Q: Two proteins are under discussion. The target is a 4Fe-4S ferredoxin from Candidatus Bathyarchaeota archaeon, and the binder is a minibinder of 75 residues.
Target sequence: MCPRLLSTAVNSKLLRDKHLLLYSKCIEHEHPEILRRFKEGKTALSVCLTEEHINDIGFKLATILLMAKPKEITILTMDGSPHCIQLHFATRQAKRLTNSKTKINHHVIEKGKVYQIEDTTIRTARHLTEIQQMKDRQQQ
Starting binder sequence: GRHFFFLGGYEYYMEDGALVFRVSDNLIVRLAPSKDPDKINVIITKDGKEWVYTFDVEDSLELKSKILKLIEKYR

Folding the sequences together gives this model.
């Protein structure tokens, strides 16, 4: 059982200059073998957005980026979940907010397969007008 | 573009190495690393005057509570 992000001290030695894995807790049950591979070489911290408020997660991430300055954060969630996608948004925003040098990698699981998602796709997902315009062009 | 998160209804952003909460035109709260890696400075600027508080950074929920309490004190 991996510790929760919110329960992990900001100044923990497990975070400073390390590669963090932030993952949706449901993956422990749904895809344990994928989670095991992603944990290798990383400090794994679970997030449950059905129980934990995104604003608390966002503030926690901002303080971690400001104080601990991890080298890299890998995000792993289930695609299509309205709660999970918020972890991608919050981490991206925390990095931009703090002008952090931390590298962020985004991954989602869809139908048992892992996909790496570009940062610009995470950005576009918040912009419904851009998505609508893309759909309109596709149907011409 | 710049993104904001909210803490207790207040947006914050990074400026000059500090997280900045502009509570009002005359009340600004800043969070900045202290010389002690286990502590963070919370800097209140009210009507051009400044107060500095130093808190443990370990528990971000406790830090959130302390910041909101300071905002109410200086409001």
């Amino acid at each position: 059982m991996c510790p929760r992000l919110l329960s992990t001290a900001v100044n923990s030695k497990l975070l400073r200059d390390k590669h963090l894995l932030l993952y949706s807790k449901c993956i422990e049950h749904e895809h344990p073998e994928i989670l095991r591979r992603f944990k290798e070489g990383k400090t794994a911290l679970s997030v449950c957005l059905t129980e934990e408020h995104i604003n608390d997660i966002g503030f926690k991430l901002a303080t971690i980026l400001l104080m601990a300055k991890p080298k890299e954060i890998t995000i792993l969630t289930m695609d299509g979940s309205p709660h999970c996608i918020q972890l991608h948004f919050a981490t991206r925003q925390a990095k931009r907010l703090t002008n952090s040098k931390t590298k962020i990698n985004h991954h989602v699981i869809e139908k048992g397969k892992v996909y790496q998602i570009e940062d610009t796709t995470i950005r576009t997902a918040r912009h419904l007008t851009e998505i609508q315009q893309m759909k309109d062009r596709q149907q011409q | 573009g710049r993104h904001f998160f909210f803490l207790g209804g207040y947006e914050y952003y990074m400026e000059d190495g500090a997280l900045v909460f502009r509570v009002s035109d005359n009340l600004i709260v800043r969070l900045a690393p202290s010389k002690d890696p286990d502590k963070i400075n919370v800097i209140i600027t009210k009507d051009g005057k400044e107060w500095v508080y130093t808190f443990d950074v370990e528990d971000s929920l406790e830090l959130k509570s302390k910041i909101l309490k300071l905002i109410e004190k200086y409001r």
Where do they meet?

A: Mostly on two target helices. One offers Asn55, Asp56, Phe59, Ala62, Leu66 and Met67, the other Gln86, Ala90, Gln93 and Leu97. A target loop, Thr8 to Asn11, adds an edge. So the site is a greasy centre with polar and charged residues around it. The binder covers it with its first loop, its strands and the start of its helix. Structures and effects alike are computed from modelled interfaces, not found by experiment.

Q: Suppose Tyr12Phe/Leu19Met were introduced into the binder. Tyr12, on strand 1, packs on target Phe59 and Leu97, and its side chain hydrogen-bonds to the backbone of Phe59. Leu19, on strand 2, packs on Leu66. What would happen to binding?

A: It would likely improve, so this mutant becomes the parent. Phe12 gives up the hydrogen bond and packs on Leu97 and Thr98, while Met19 stays on Leu66. Nearby, binder Phe5 gains a backbone hydrogen bond to Asn55 but loses some packing. The flexible methionine may suit the greasy surface, though the pair doesn't show which replacement helps.

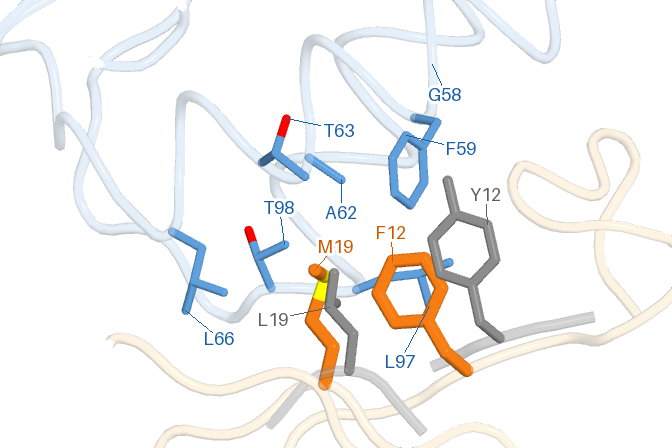
Close-up of Tyr12Phe/Leu19Met, old side chains gray and new ones orange, with target residues including Phe59, Leu66 and Leu97 in blue. Here and below, any dashes link polar atoms that lie close in one sampled model; only those that persist from model to model count as bonds in the text.

Q: For the Leu63Val/Lys64Arg variant, what is the direction of any change? Both residues are on the binder's helix. Leu63 packs on Phe59; Lys64 also touches Phe59 and forms a salt bridge with Asp56.

A: Downward, and by a wide margin, in the predictions. The parent stays. Yet Val63 still packs on Phe59, and Arg64 keeps both the salt bridge and the packing. The contacts don't explain so large a loss.

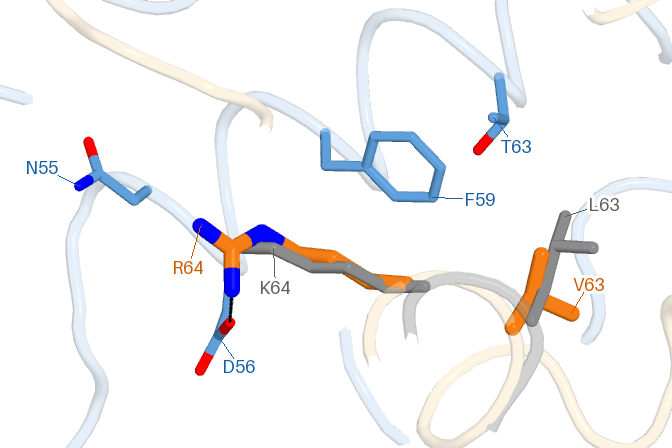
Close-up of Leu63Val/Lys64Arg, with target Asn55, Asp56, Phe59 and Thr63.

Q: Is the Phe5Ala/Leu31Lys mutant worse than the parent? Phe5, in the first loop, makes a backbone hydrogen bond to Asn55, and Leu31, on strand 3, packs on Phe59.

A: Yes, far worse by prediction, and the parent is kept. Ala5 retains the backbone bond. Lys31 still lies against Phe59 and adds a hydrogen bond to Thr63, but binder Phe6 loses Ala90 and Val57 loses Met67. A likely cost is placing a charge against a greasy ring, though the Phe5 replacement may share the blame.

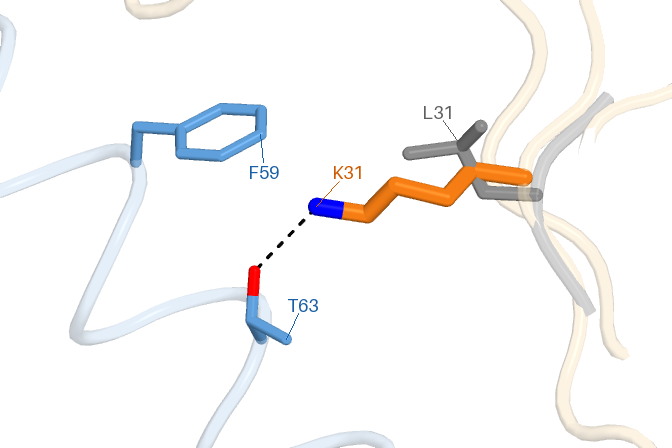
Close-up of Leu31Lys, with target Phe59 and Thr63.

Q: How would binding shift if the binder took on Phe4Tyr/Met14Tyr? Phe4, in the first loop, packs among Ile54, Gln86, Phe89, Ala90 and Gln93, with a backbone hydrogen bond to Gln93. Met14, on strand 1, packs on Thr98 and Asn99.

A: It would probably strengthen, and this mutant is the new parent. Tyr4 now only grazes Gln93, but Tyr14 packs on Leu97 as well as Thr98 and Asn99. Tyrosine, both aromatic and polar, plausibly suits that mixed patch. The gain still belongs to the pair.

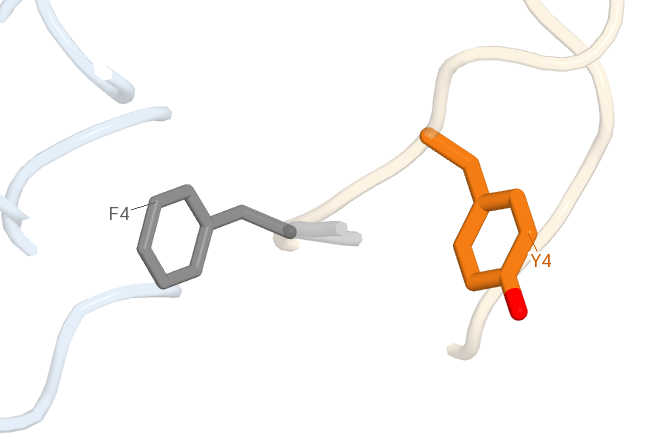
Close-up of Phe4Tyr, the old binder laid onto the new pose, with no target residue close enough to be drawn.

Q: Does Glu58Leu/Leu63Ala weaken binding? Glu58, in the loop before the helix, packs on Ala9 and shares a backbone-to-backbone hydrogen bond with Val10. Leu63 packs on Phe59.

A: Yes, severely, according to the model, so the parent stands. Leu58 shifts to Asn11 and the bond to Val10 is gone. Ala63 has no lasting contact with the target, probably because its side chain is too short. Which loss matters more is unresolved.

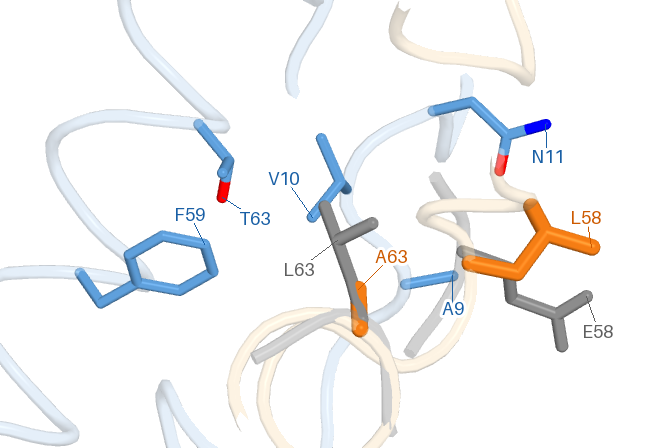
Close-up of Glu58Leu/Leu63Ala, with target Ala9, Val10, Asn11, Phe59 and Thr63.

Q: Suppose Phe12Tyr/Leu31Gly were introduced. Phe12 packs on Leu97, and Leu31 on Phe59. What would happen?

A: Probably little change at all, so the parent is retained. Tyr12 keeps Leu97 and gains a side-chain hydrogen bond to Gln93. Gly31 has no side chain to pack and merely brushes Leu66. The new polar contact may offset the lost greasy one.

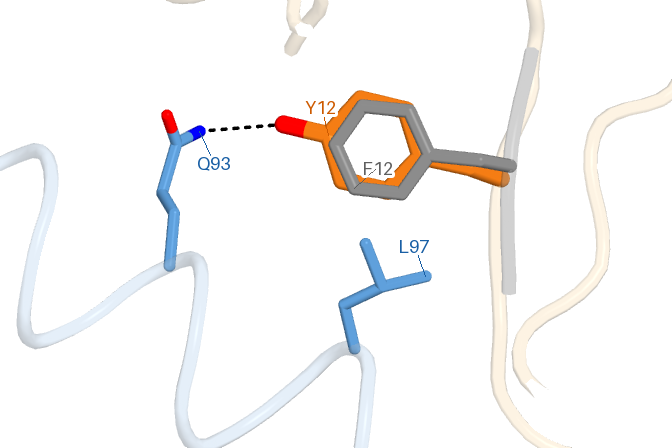
Close-up of Phe12Tyr, with target Gln93 and Leu97.

Q: For Phe5Asp/Phe12Tyr, which way does binding move? In this parent Phe5 packs on Gly58 and Gln93, and Phe12 on Leu97.

A: Upward: binding is predicted to improve, and this mutant becomes the parent. Asp5 exchanges the packing for a backbone hydrogen bond to Asn55. Tyr12 packs on Gln93 and Leu97 and hydrogen-bonds to Arg96. Tyr4 also regains Gln86 and Ala90. A polar residue at 5 may suit this rim better than a greasy one, but the two replacements aren't separated.

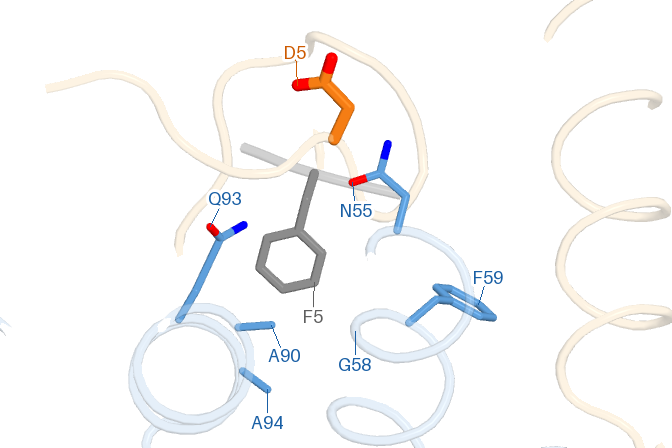
Close-up of Phe5Asp, with target residues including Asn55, Gly58, Phe59 and Gln93.

Q: Is the Asp5Glu/Met19Phe mutant worse than the parent? Asp5 has its backbone bond to Asn55, while Met19 packs on Ala62, Thr63, Leu66 and Leu97.

A: Yes, worse in the predictions; the parent remains. Glu5 keeps the backbone bond. Phe19 holds only Ala62 and Leu97, and neighbours Phe6, Tyr12 and Phe21 each lose a contact. A stiff ring may follow this surface less well than flexible methionine.

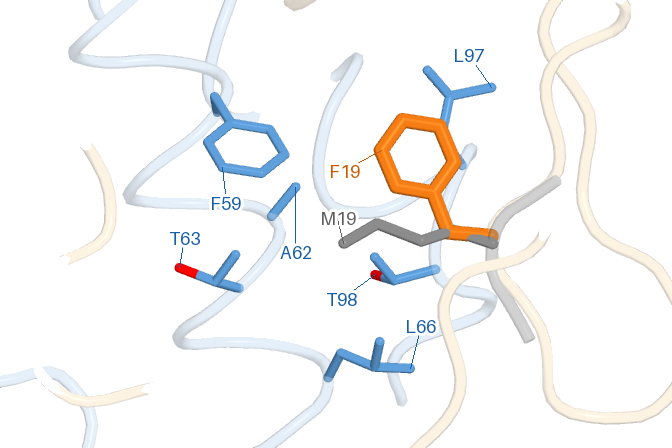
Close-up of Met19Phe, with target residues including Ala62, Thr63, Leu66 and Leu97.

Q: How would binding shift with Phe6Leu/Val57Ala? Phe6, in the first loop, sits among Gly58, Phe59, Ala62, Ala90, Gln93, Ala94 and Leu97. Val57, in the loop before the helix, packs on Val10, Asn11 and Met67.

A: It would likely weaken greatly, and the parent is unchanged. Leu6 reaches only Gly58, Phe59 and Leu97, and Ala57 just skims Val10 and Met67. Both new side chains are smaller, so they probably leave greasy surface uncovered.

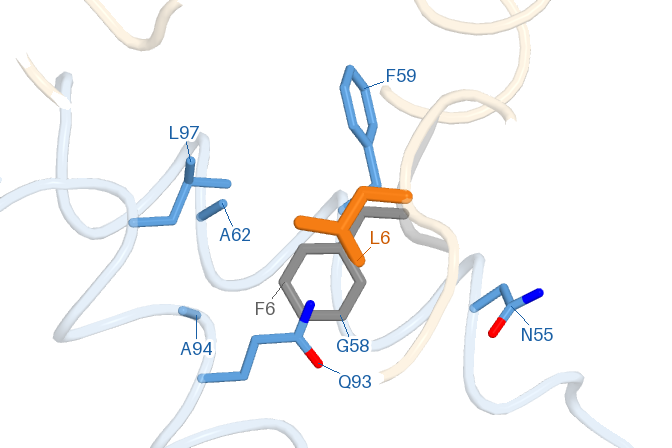
Close-up of Phe6Leu, with target residues including Gly58, Phe59, Ala62, Gln93 and Leu97.

Q: Does Asp5Glu/Lys39Glu weaken binding? Asp5 bonds to Asn55 through its backbone, and Lys39, on strand 4, only skims Met67.

A: Yes, by a large predicted margin, so the parent holds. Glu5 keeps the same bond and Glu39 the same faint touch. Position 39 has its charge reversed, but nothing in the contacts accounts for the drop.

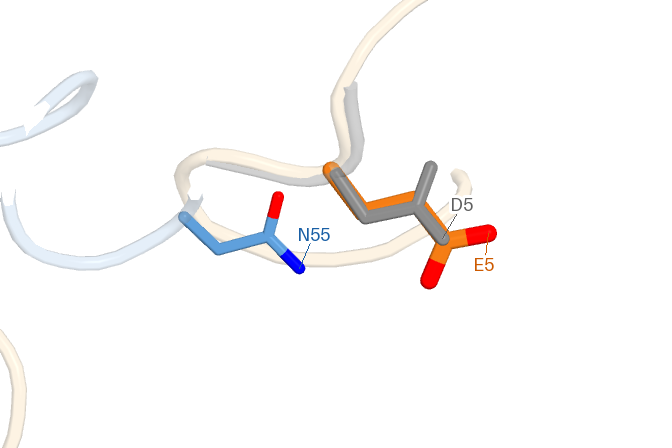
Close-up of Asp5Glu, with target Asn55.

Q: Suppose Asp5Tyr/Tyr14Leu were introduced. Asp5 is as before, and Tyr14 packs on Leu97, Thr98 and Asn99. What follows?

A: Binding would probably weaken, and the parent stays. Tyr5 keeps the backbone bond. Leu14 packs on Arg96 and Leu97 but leaves Thr98 and Asn99, perhaps because it lacks tyrosine's ring and polar group. Elsewhere, Asp16 gains a hydrogen bond to Asn99, evidently not enough to compensate.

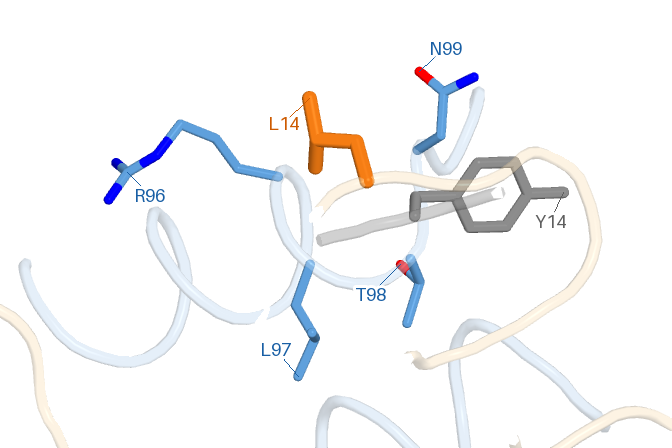
Close-up of Tyr14Leu, with target Arg96, Leu97, Thr98 and Asn99.

Q: For Val57Arg/Ser60Trp, what is the direction? Val57 packs on Val10, Asn11 and Met67, while Ser60, early in the helix, packs on Phe59 and Lys60.

A: Sharply downward, as modelled; the parent is kept. The placement of this mutant is too uncertain for its new contacts to be read. Both side chains are much larger than those they replace, so crowding is a possible cause.

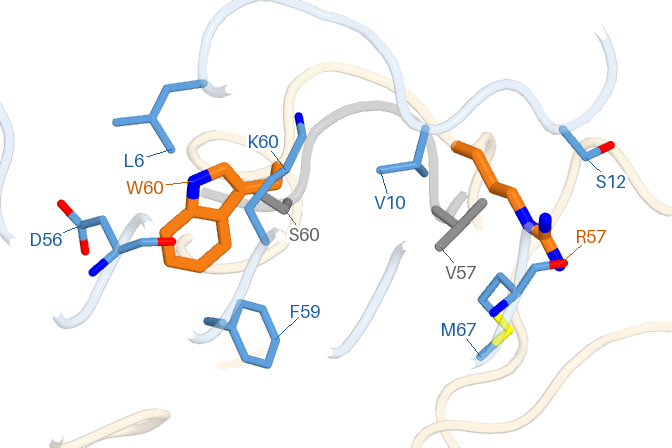
Close-up of Val57Arg/Ser60Trp, with target residues including Val10, Phe59, Lys60 and Met67.

Q: Is the Tyr14Met/Lys64Gln mutant worse than the parent? Tyr14 packs on Leu97, Thr98 and Asn99. Lys64 packs on Phe59 and pairs with Asp56.

A: Yes, far worse by prediction, so the parent survives. Met14 touches the same three residues. Gln64 still packs on Phe59, but being uncharged it cannot form the salt bridge with Asp56, which probably contributes to the loss.

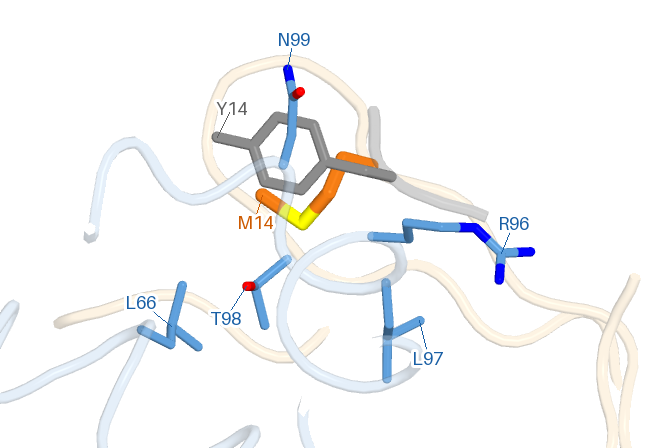
Close-up of Tyr14Met, with target residues including Leu97, Thr98 and Asn99.

Q: How would binding shift with Asp5Glu/Lys64Trp? Asp5 has the backbone bond to Asn55, and Lys64 its salt bridge with Asp56 and packing on Phe59.

A: It would likely weaken a great deal, and the parent stands. The modelled pose is again too uncertain to assign contacts. Tryptophan has no charge to pair with Asp56, a plausible part of the problem.

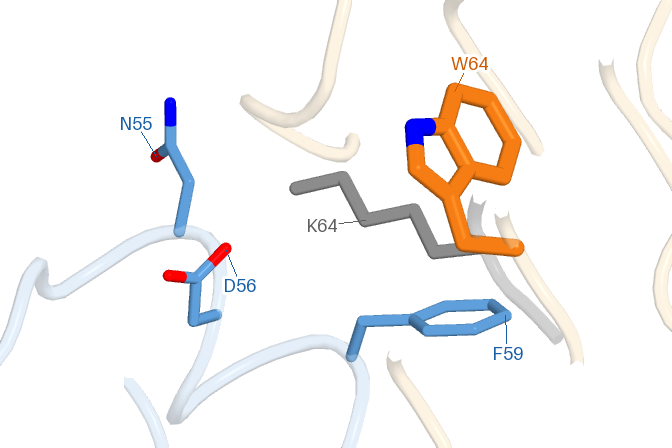
Close-up of Lys64Trp, with target Asn55, Asp56 and Phe59.

Q: Does Phe6Ser/Tyr13Arg weaken binding? Phe6 packs across both target helices, from Gly58 and Phe59 to Ala94 and Leu97. Tyr13, on strand 1, hardly meets Leu97.

A: Yes, very strongly in the predictions, so the parent is retained. Ser6 touches only Phe59, and Arg13 meets Leu97 as faintly as before. Serine is probably too small and polar to cover the greasy surface.

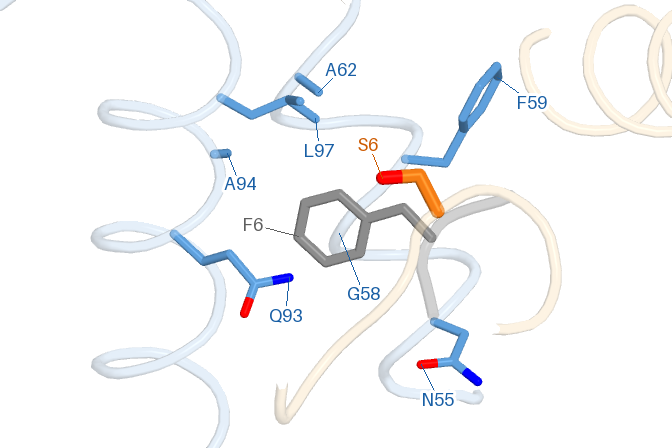
Close-up of Phe6Ser, with target residues including Phe59, Ala62, Gln93 and Leu97.

Q: Suppose Asp38Tyr/Leu63Ile were introduced. Asp38, in a loop, hydrogen-bonds to Asn11, and Leu63 packs on Phe59. What would happen?

A: Binding would probably weaken, leaving the parent in place. Tyr38 only brushes Asn11 and Lys13, and Ile63 keeps no firm contact. His3 gains contacts with Arg126, while Arg2 loses its backbone bond there. The lost hydrogen bond and the lost packing are both plausible causes.

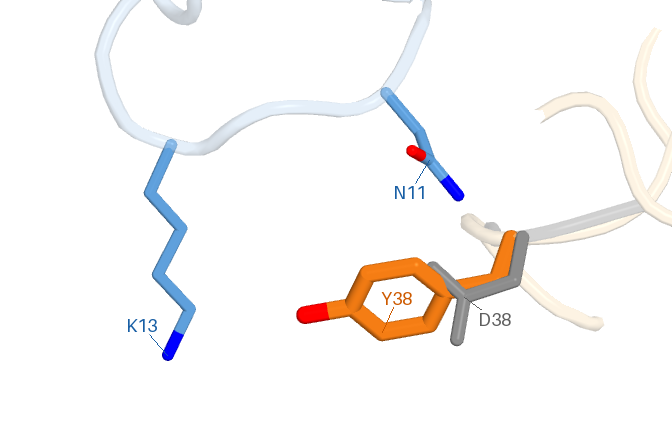
Close-up of Asp38Tyr, with target Asn11 and Lys13.

Q: Which design is best overall, then?

A: The parent that arose from Phe5Asp/Phe12Tyr, predicted to bind far better than the start. It carries Phe4Tyr, Phe5Asp, Met14Tyr and Leu19Met; position 12 is tyrosine again, as it was originally.
Final binder sequence: GRHYDFLGGYEYYYEDGAMVFRVSDNLIVRLAPSKDPDKINVIITKDGKEWVYTFDVEDSLELKSKILKLIEKYR

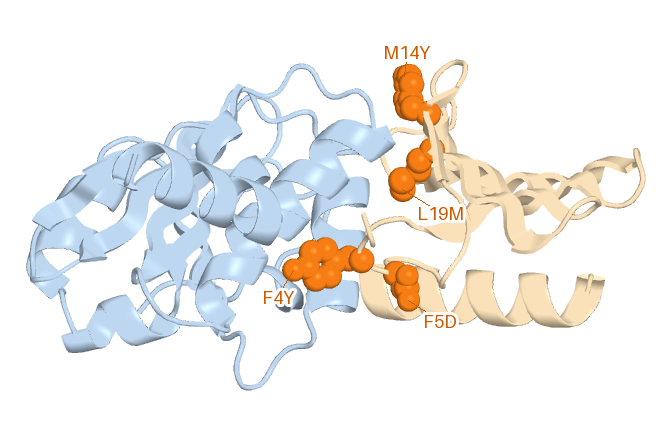
The whole final complex, target pale blue and binder pale orange, with the side chains that differ from the start as orange spheres.

Q: What does this target want from a binder?

A: The predictions favor a large aromatic at 6, where phenylalanine spans both target helices; leucine and serine each came with heavy losses. They favor leucine at 63 against Phe59, since valine, alanine and isoleucine all sat in weaker mutants. Lysine at 64 should stay: glutamine and tryptophan cannot pair with Asp56, and even arginine, which can, was in a losing pair.

At 14, tyrosine looks better than methionine or leucine beside Leu97, Thr98 and Asn99. At 19, flexible methionine looks better than leucine or phenylalanine. Position 12 accepts phenylalanine or tyrosine, and tyrosine adds polar contacts with Gln93 or Arg96. At 57, a mid-sized greasy valine is favored over alanine or arginine.

Position 5 meets Asn55 through its backbone, so its side chain is harder to judge; aspartate is in the best design, and glutamate appeared only in weaker ones. Evidence is thinner for keeping Asp38, Glu58 and Ser60, each replaced once. What to avoid is shrinking the greasy contacts, putting a charge against Phe59 at 31, or losing the partner of Asp56. Because replacements came in pairs, each of these lessons is a lean, not a proof.